# Recognition of a Vibrio enzyme by a minibinder

The target is a Vibrio enzyme that generates urea and glyoxylate, or possibly one domain of it.

Target sequence: MKTLELEPLTKSGFEPFGEVIETEESDFFFINSESGQRFHGLGEVSVEDDTNPLISIVRAKGVSSSIKIDLLEKHPIGSQAFFPLNGERFIVVVAEGGDEIDESTIKAFVSNGKQGVNYRQNAWHYLLFAWNKDTDFLTVDRAGEDNCIVRHLSEEFIIQL

Starting binder: LSPLGRELAAALDRYQRGNGVGSLDIAFLMGAIWRRLSPEDRRRFYRFHDIDWRAKRRLRRAGEYPPNSDEEFERVFAEAEAELDAEQ

Predicted starting complex, target first:
Amino acid sequence: MKTLELEPLTKSGFEPFGEVIETEESDFFFINSESGQRFHGLGEVSVEDDTNPLISIVRAKGVSSSIKIDLLEKHPIGSQAFFPLNGERFIVVVAEGGDEIDESTIKAFVSNGKQGVNYRQNAWHYLLFAWNKDTDFLTVDRAGEDNCIVRHLSEEFIIQL
Amino acid sequence: LSPLGRELAAALDRYQRGNGVGSLDIAFLMGAIWRRLSPEDRRRFYRFHDIDWRAKRRLRRAGEYPPNSDEEFERVFAEAEAELDAEQ
């Protein structure tokens, strides 16, 4: 069992897996006679079939103990975005790979409370969980039981919370 | 599938019912079962999972999920298996 060290969630570090949704250091343009700013195109929603993506809220209970990471999932039909509605930090675990997970690339990121993520289609990731406090996440994805592939890792990893 | 492999398949079905958002409890259950499987049974399970996913996806795209009978699902499963084998 190996410990995953938490890295700060950054756009450059997360780039193989998707987009980081944040306003810090993101491009914007003024709207409404400079009374507003649009941080445009922070992520792109994709869906590979005829369905529409859904906007949902996932209410997740907080976890304050260590988490064992022994599987990852991917969504073969579309992207999946999460944004915490309460300014809370959360942890994402990701790895590169195609049909098989490249376990040598596994990483854990911690957000700063002002960030969300958009997992690209087929990006290997661990399931969503809230860190410490119950958290509501705004979610955009192509929902469905057919949009989830799971693979077990050959090693067990742990995140100390 | 072995008896443990069938338990894992049932747990996976429950996991996928989260509609893109998994459950920690079910993930832990799947991990516990997975660790008890032999390497051969693990390979059999992943083959089963691929075929099962293809079969369910065909039925959902056609608006026919859940299937009307076990026999209908077994037929679609066999078709998905043949498709997977042809790709290899």

No experiment stands behind the structures or binding outcomes described here; all are computed predictions.

## The helices and their first connecting loop

On a quick pass, R17H/M30G/Y46F seems to hurt predicted binding severely. In the incumbent, here the starting binder, R17 lies against target E145 and M30 against target L71, while Y46 rests on target R151 and hydrogen-bonds to target H152. The variant has no reliable pose. Phenylalanine lacks tyrosine's hydroxyl and glycine tends to loosen a helix, but the loss cannot be assigned to one substitution.

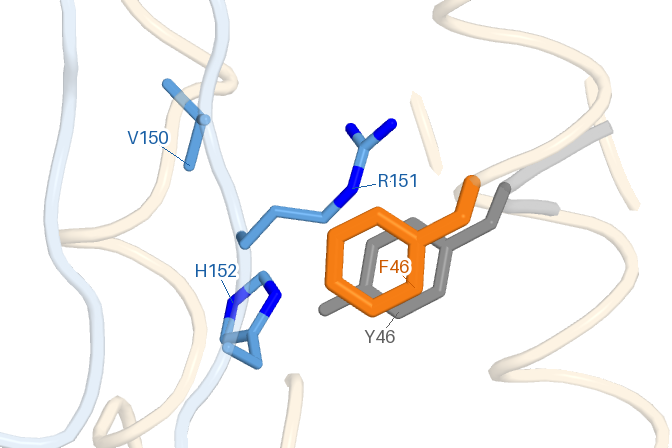
Y46F laid onto the earlier pose near target V150, R151 and H152, with the old side chain gray, the new one orange and target residues blue. Throughout, dashed lines are the polar contacts of just the one model drawn; some don't hold up in repeat predictions, and the text doesn't count them.

After G20N/R57Y/R60Y, the binder is expected to lose affinity relative to the incumbent. The backbone of G20, in the first loop, hydrogen-bonds to target H75 and Q80; N20 keeps the Q80 bond and reaches the backbone of target R142, but releases H75. On helix 3, R57 and R60 form salt bridges with target D49, D146 and E145. The tyrosines pack on target I77 and make hydrogen bonds, which may be poor compensation for lost charge on so acidic a surface.

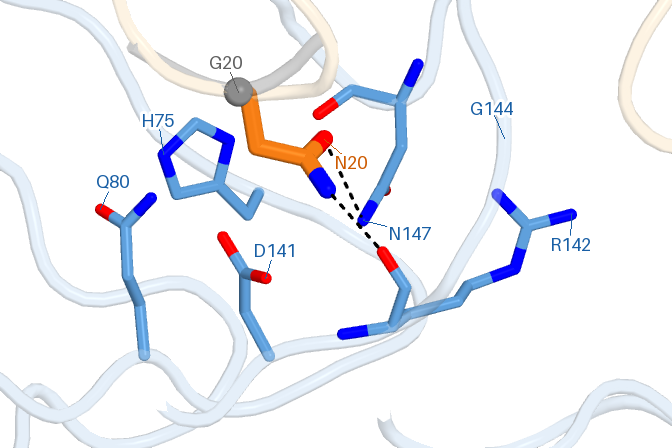
G20N near target H75, Q80 and R142.

## Position 53 and the surrounding interface

With W53F, predicted binding improves. W53, on helix 3, packs against target P76, D146 and I149 and hydrogen-bonds to the D146 backbone. Phenylalanine gives up that bond but keeps the packing and extends it to target I77 and N147. The smaller ring probably seats better among the proline and isoleucines, where fit appears to matter more than a polar contact. W53F is carried forward.

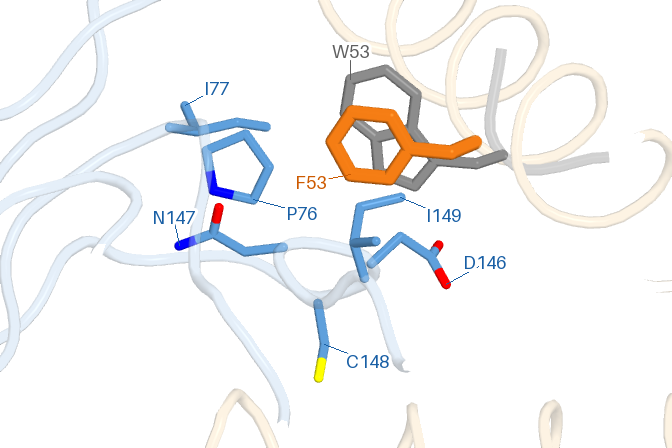
W53F among target P76, I77, D146, N147 and I149.

I26L is likely to be neutral for binding relative to the incumbent. Neither isoleucine nor leucine makes lasting contact with the target from this helix 2 position, so exchanging the isomers has little to alter at the interface. I26 stays.

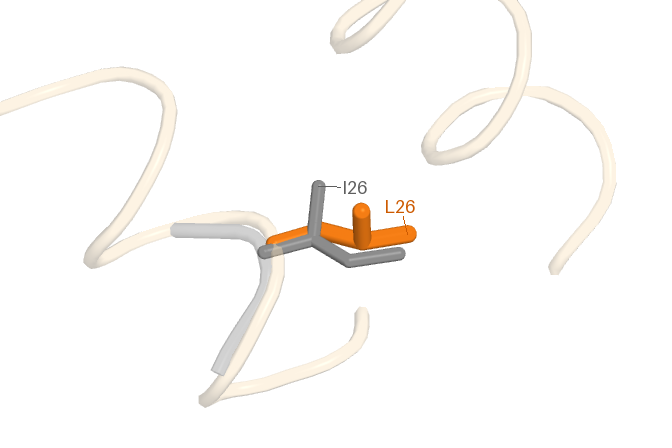
I26L, with no target residue near enough to be drawn.

The G20K/Y46D/F53Q variant is predicted to leave the binder less able to bind. K20 only grazes the target, without glycine's backbone bonds to target H75 and Q80. D46 gains a salt bridge to target R151 but loses touch with H152. Q53 hydrogen-bonds to the backbone of target C148 while leaving P76 and I77. The new polar contacts seem insufficient to repay the lost loop anchoring and ring packing.

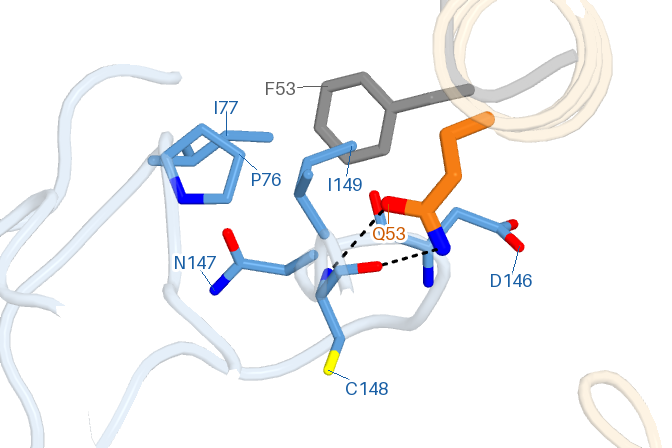
F53Q near target P76, I77, C148 and I149.

For L12A/H49R/F53N, computed affinity declines steeply. Binder L12 and H49 both touch target V150, and H49 also bonds to its backbone; neither replacement holds a contact. N53 trades all of the ring's packing for a hydrogen bond to the backbone of target C148, and binder G20 loses its bonds as well. Stripping cover from the nonpolar target residues I149 and V150 is a plausible cause.

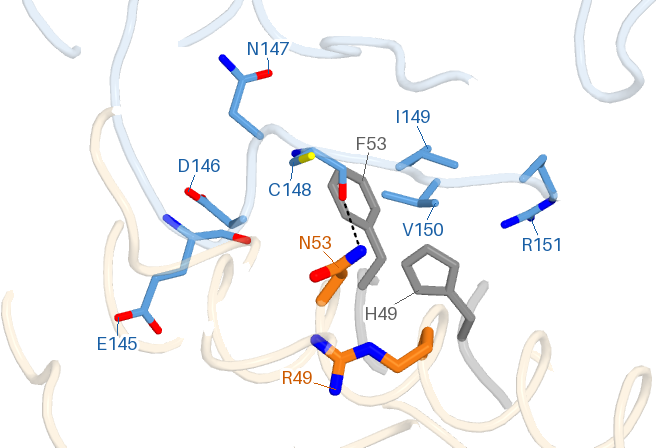
F53N and H49R beside target C148, I149 and V150.

## The charged contacts

At first look, R17P/R60K/R61D seems to weaken predicted binding greatly. R17 only brushes target E145, but proline can distort the end of helix 1, and neighboring Q16 loses its bond to target C148. K60 preserves the salt bridge to target D146, though not the one to E145. D61 puts a negative charge where arginine paired with target D49. Backbone strain and charge reversal could both contribute.

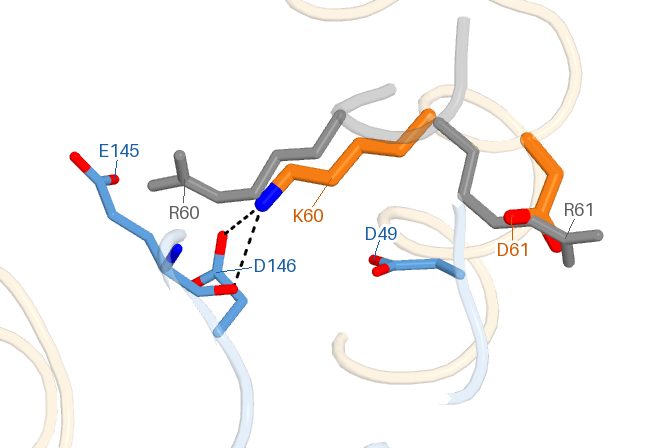
R60K and R61D near target D49, E145 and D146.

After R17K/S23W/R35H, the binder is expected to show a large loss in affinity. No dependable pose emerges. In the incumbent, R17 and S23 are marginal contacts, near target E145 and L127 respectively, whereas R35 on helix 2 forms salt bridges with target D70 and E156. Histidine is shorter and mostly uncharged, so it is unlikely to do the same; the bulk of W23 may add to the difficulty.

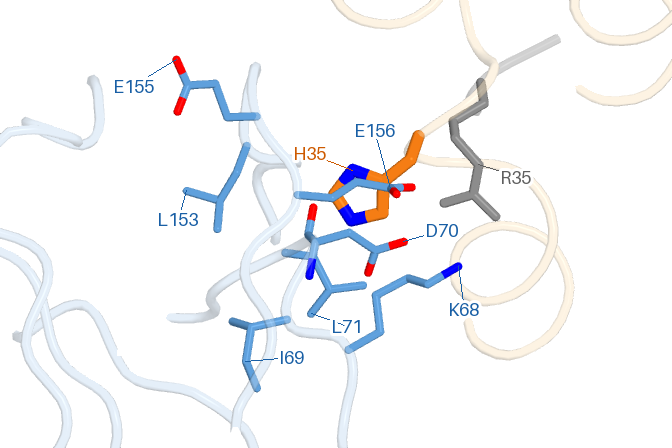
R35H laid onto the earlier pose near target K68, D70 and E156.

## The first loop and the aromatic contacts

With Y15F/N19G/L24D, modelled binding worsens sharply, and the binder cannot be placed with confidence. Y15F removes the hydroxyl that bonds to target E73, and N19G removes a side chain that bonds to the backbone of target E145. L24D brings a charge to the patch formed by target Y126, L127 and F129. Burying aspartate there would be costly, although its share is not isolated.

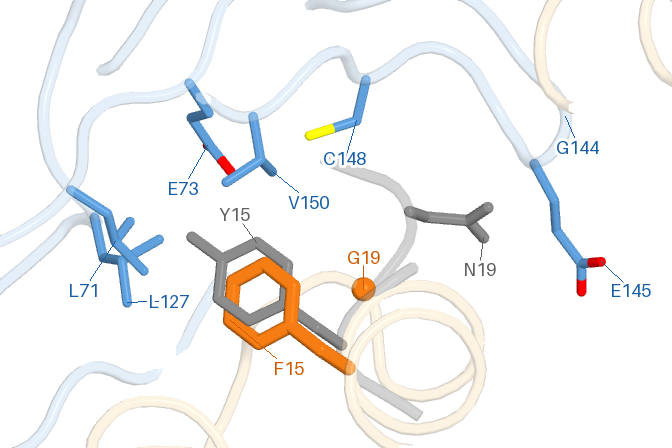
Y15F and N19G near target E73, L127, E145 and V150.

N19I/L24F/R35Y is likely to be highly detrimental to binding. Again there is no trustworthy pose to inspect. Isoleucine cannot supply the side-chain hydrogen bond of N19, and tyrosine cannot replace the salt bridges from R35 to target D70 and E156. F24 remains hydrophobic, but whether it fits against target Y126 and L127 is left unresolved.

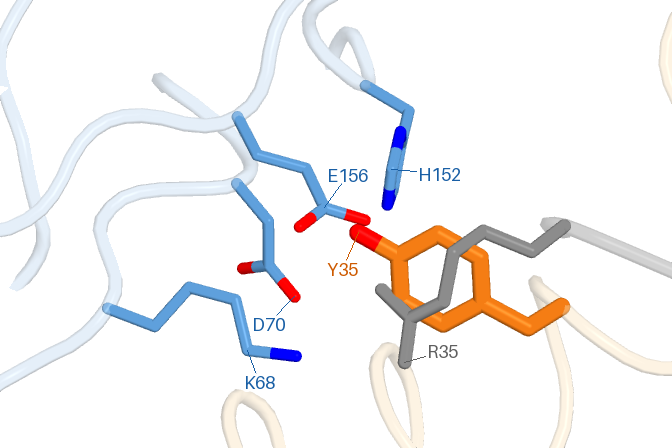
R35Y near target K68, D70, H152 and E156.

The H49F variant is predicted to be far less able to bind. H49, on helix 3, packs on target I149 and V150 and hydrogen-bonds to the V150 backbone. Phenylalanine has no ring nitrogen for that bond and keeps no stable contact. The pose shifts, and binder G20 lets go of target H75 and Q80. Histidine thus appears to set the binder's register against this target strand.

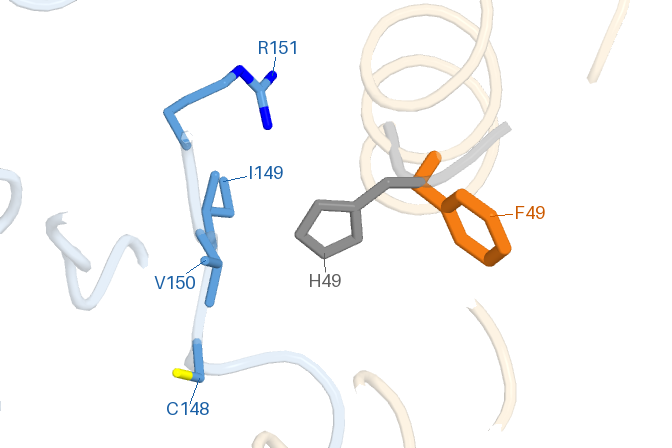
H49F beside target I149, V150 and R151.

For W34L, computed affinity falls heavily. W34, on helix 2, packs against target H152, and with leucine the complex has no convincing pose. The broad indole may provide a surface that leucine cannot, or it may support the binder's own fold. So modest a contact does not by itself explain the size of the loss.

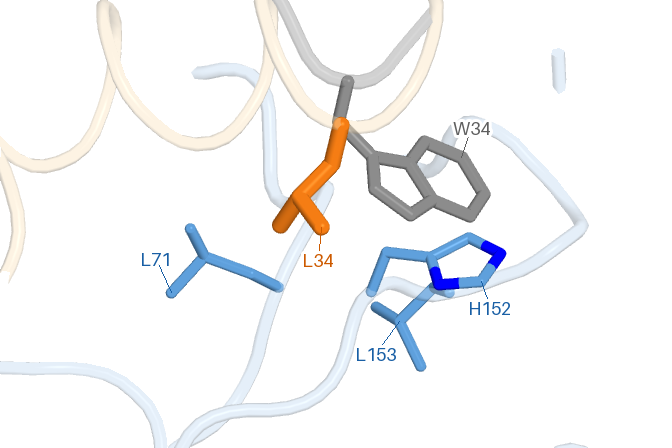
W34L near target L71, H152 and L153.

A quick reading of G20P/V21I/R44D suggests much weaker predicted binding. I21 retains valine's packing on target V58 and F82 and adds L128, while position 44 has no lasting target contact before or after. P20 loses the backbone bonds to target H75 and Q80. Proline lacks an amide hydrogen and restricts the loop, making it the likeliest cause, though it is not tested alone.

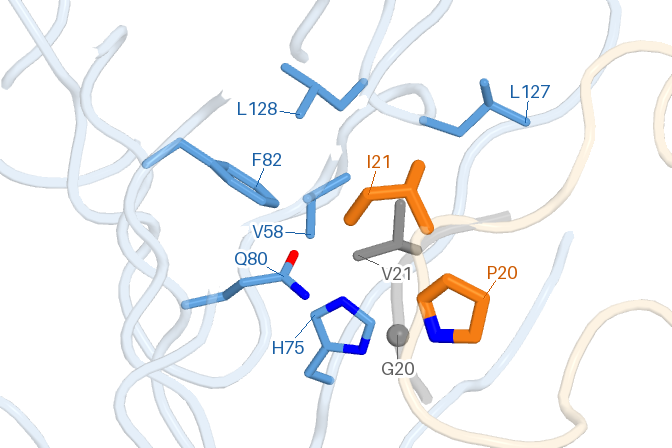
V21I and G20P near target V58, H75, Q80, F82 and L128.

## Helices 2 and 3 around target D70, H152 and I149

After R35H alone, the binder is expected to lose much of its affinity. Histidine hydrogen-bonds to target E156, but the salt bridges to D70 and E156 are gone. Escaping the like charge of nearby target K68 evidently does not compensate. Arginine's reach and charge appear to matter, and this substitution could be enough to account for the loss with R17K/S23W/R35H.

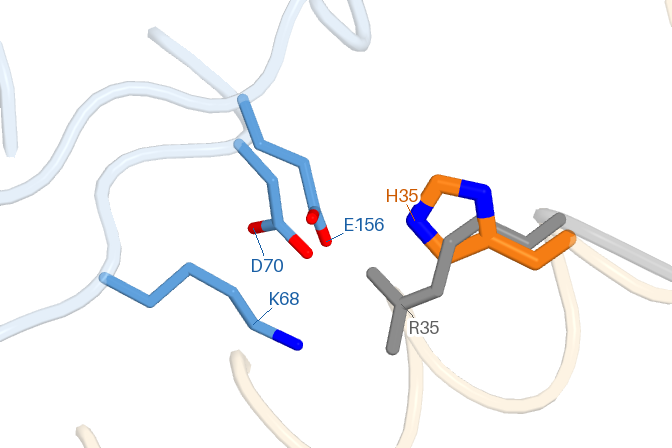
R35H near target K68, D70 and E156.

With R35P/K56Q/R61W, predicted binding deteriorates badly, and no credible pose is found. Three positive charges disappear: R35 from target D70 and E156, K56 from the fringe of target D146, and R61 from target D49. Proline may also kink helix 2. The result agrees with a need for R35 but says little about the other positions.

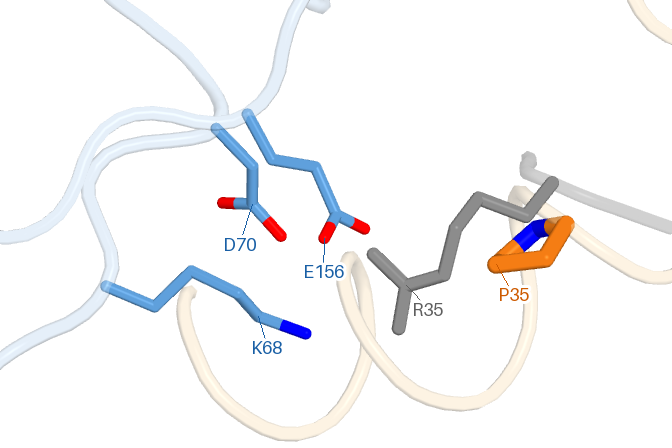
R35P near target K68, D70 and E156.

G31T/Y46N/I51T is likely to benefit binding relative to the incumbent. G31, on helix 2, scarcely reaches target D70 and H152; threonine packs on both and hydrogen-bonds to H152. N46 stays against target R151 but gives up tyrosine's bonds to H152, and position 51 remains without a steady contact. Elsewhere, binder Q16 gains a backbone bond to target D146 and binder Y65 bonds to target E145, while binder L12 leaves target V150. T31 may take over the hold on H152, which would fit the poorer results of the F46 and D46 variants that lack it, but no substitution can be credited separately. All three are carried forward.

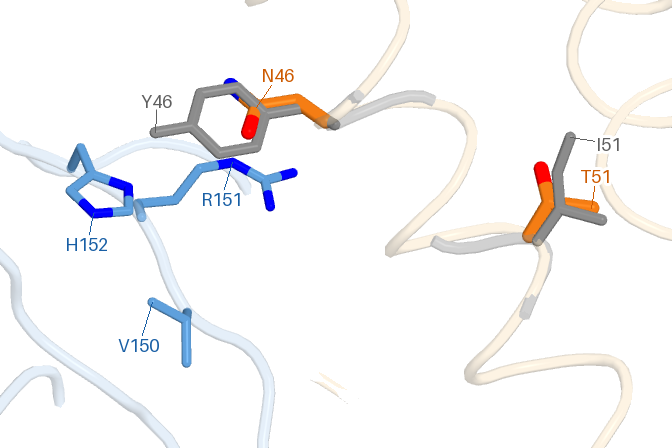
Y46N and I51T near target V150, R151 and H152.

The F28L/T31M/F53D variant is predicted to leave the binder much less able to bind. L28 loses a faint contact with target Y126. M31 packs on target D70, L71 and Y126 but forfeits the bond to H152. D53 keeps only target I149 of the ring's partners and brings negative charge near target D146, with which binder Q16 loses contact. As with Q53 and N53, a polar residue here accompanies a loss, probably in part through poorer nonpolar packing.

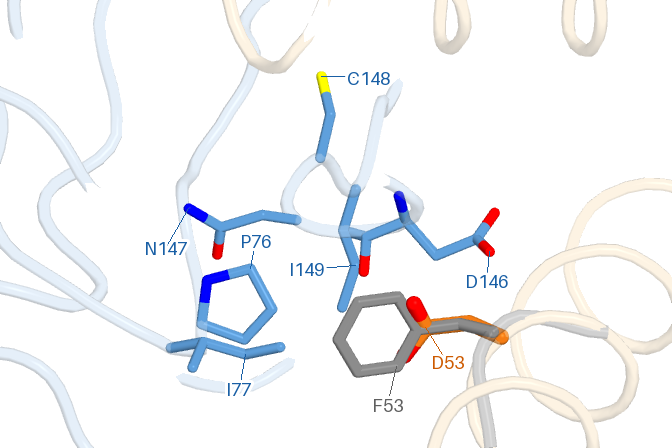
F53D among target P76, I77, D146 and I149.

## What the target wants from a binder

The best design carries G31T/Y46N/I51T/W53F. Its modelled interface is confident, and its predicted binding is far better than that of the starting binder.

Final binder: LSPLGRELAAALDRYQRGNGVGSLDIAFLMTAIWRRLSPEDRRRFNRFHDTDFRAKRRLRRAGEYPPNSDEEFERVFAEAEAELDAEQ

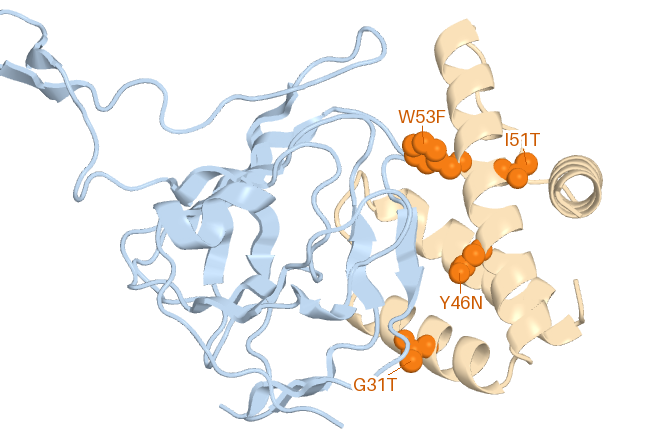
The whole final complex, with the target pale blue, the binder pale orange and side chains that differ from the start as orange spheres.

The clearest preferences come from single substitutions. The predictions favor phenylalanine at binder position 53 against target P76, I77 and I149, histidine at 49 to bond with the target V150 backbone, tryptophan at 34 against target H152, and arginine at 35 to bridge target D70 and E156.

Combined substitutions support the rest less directly. The predictions favor glycine at binder position 20 for backbone bonds to target H75 and Q80, tyrosine at 15 for target E73, and leucine at 24 for target Y126 and L127. They also favor a small hydrogen-bonding side chain at 31, as threonine together with N46 and T51, and arginines at 57, 60 and 61 facing target E48, D49, E145 and D146.

They disfavor polar residues at binder position 53, prolines at the interface, and removal of positive charge opposite the target's acidic patches. Even a modest exchange such as H49F or W34L can carry a large predicted cost when it removes a well-placed hydrogen bond or ring.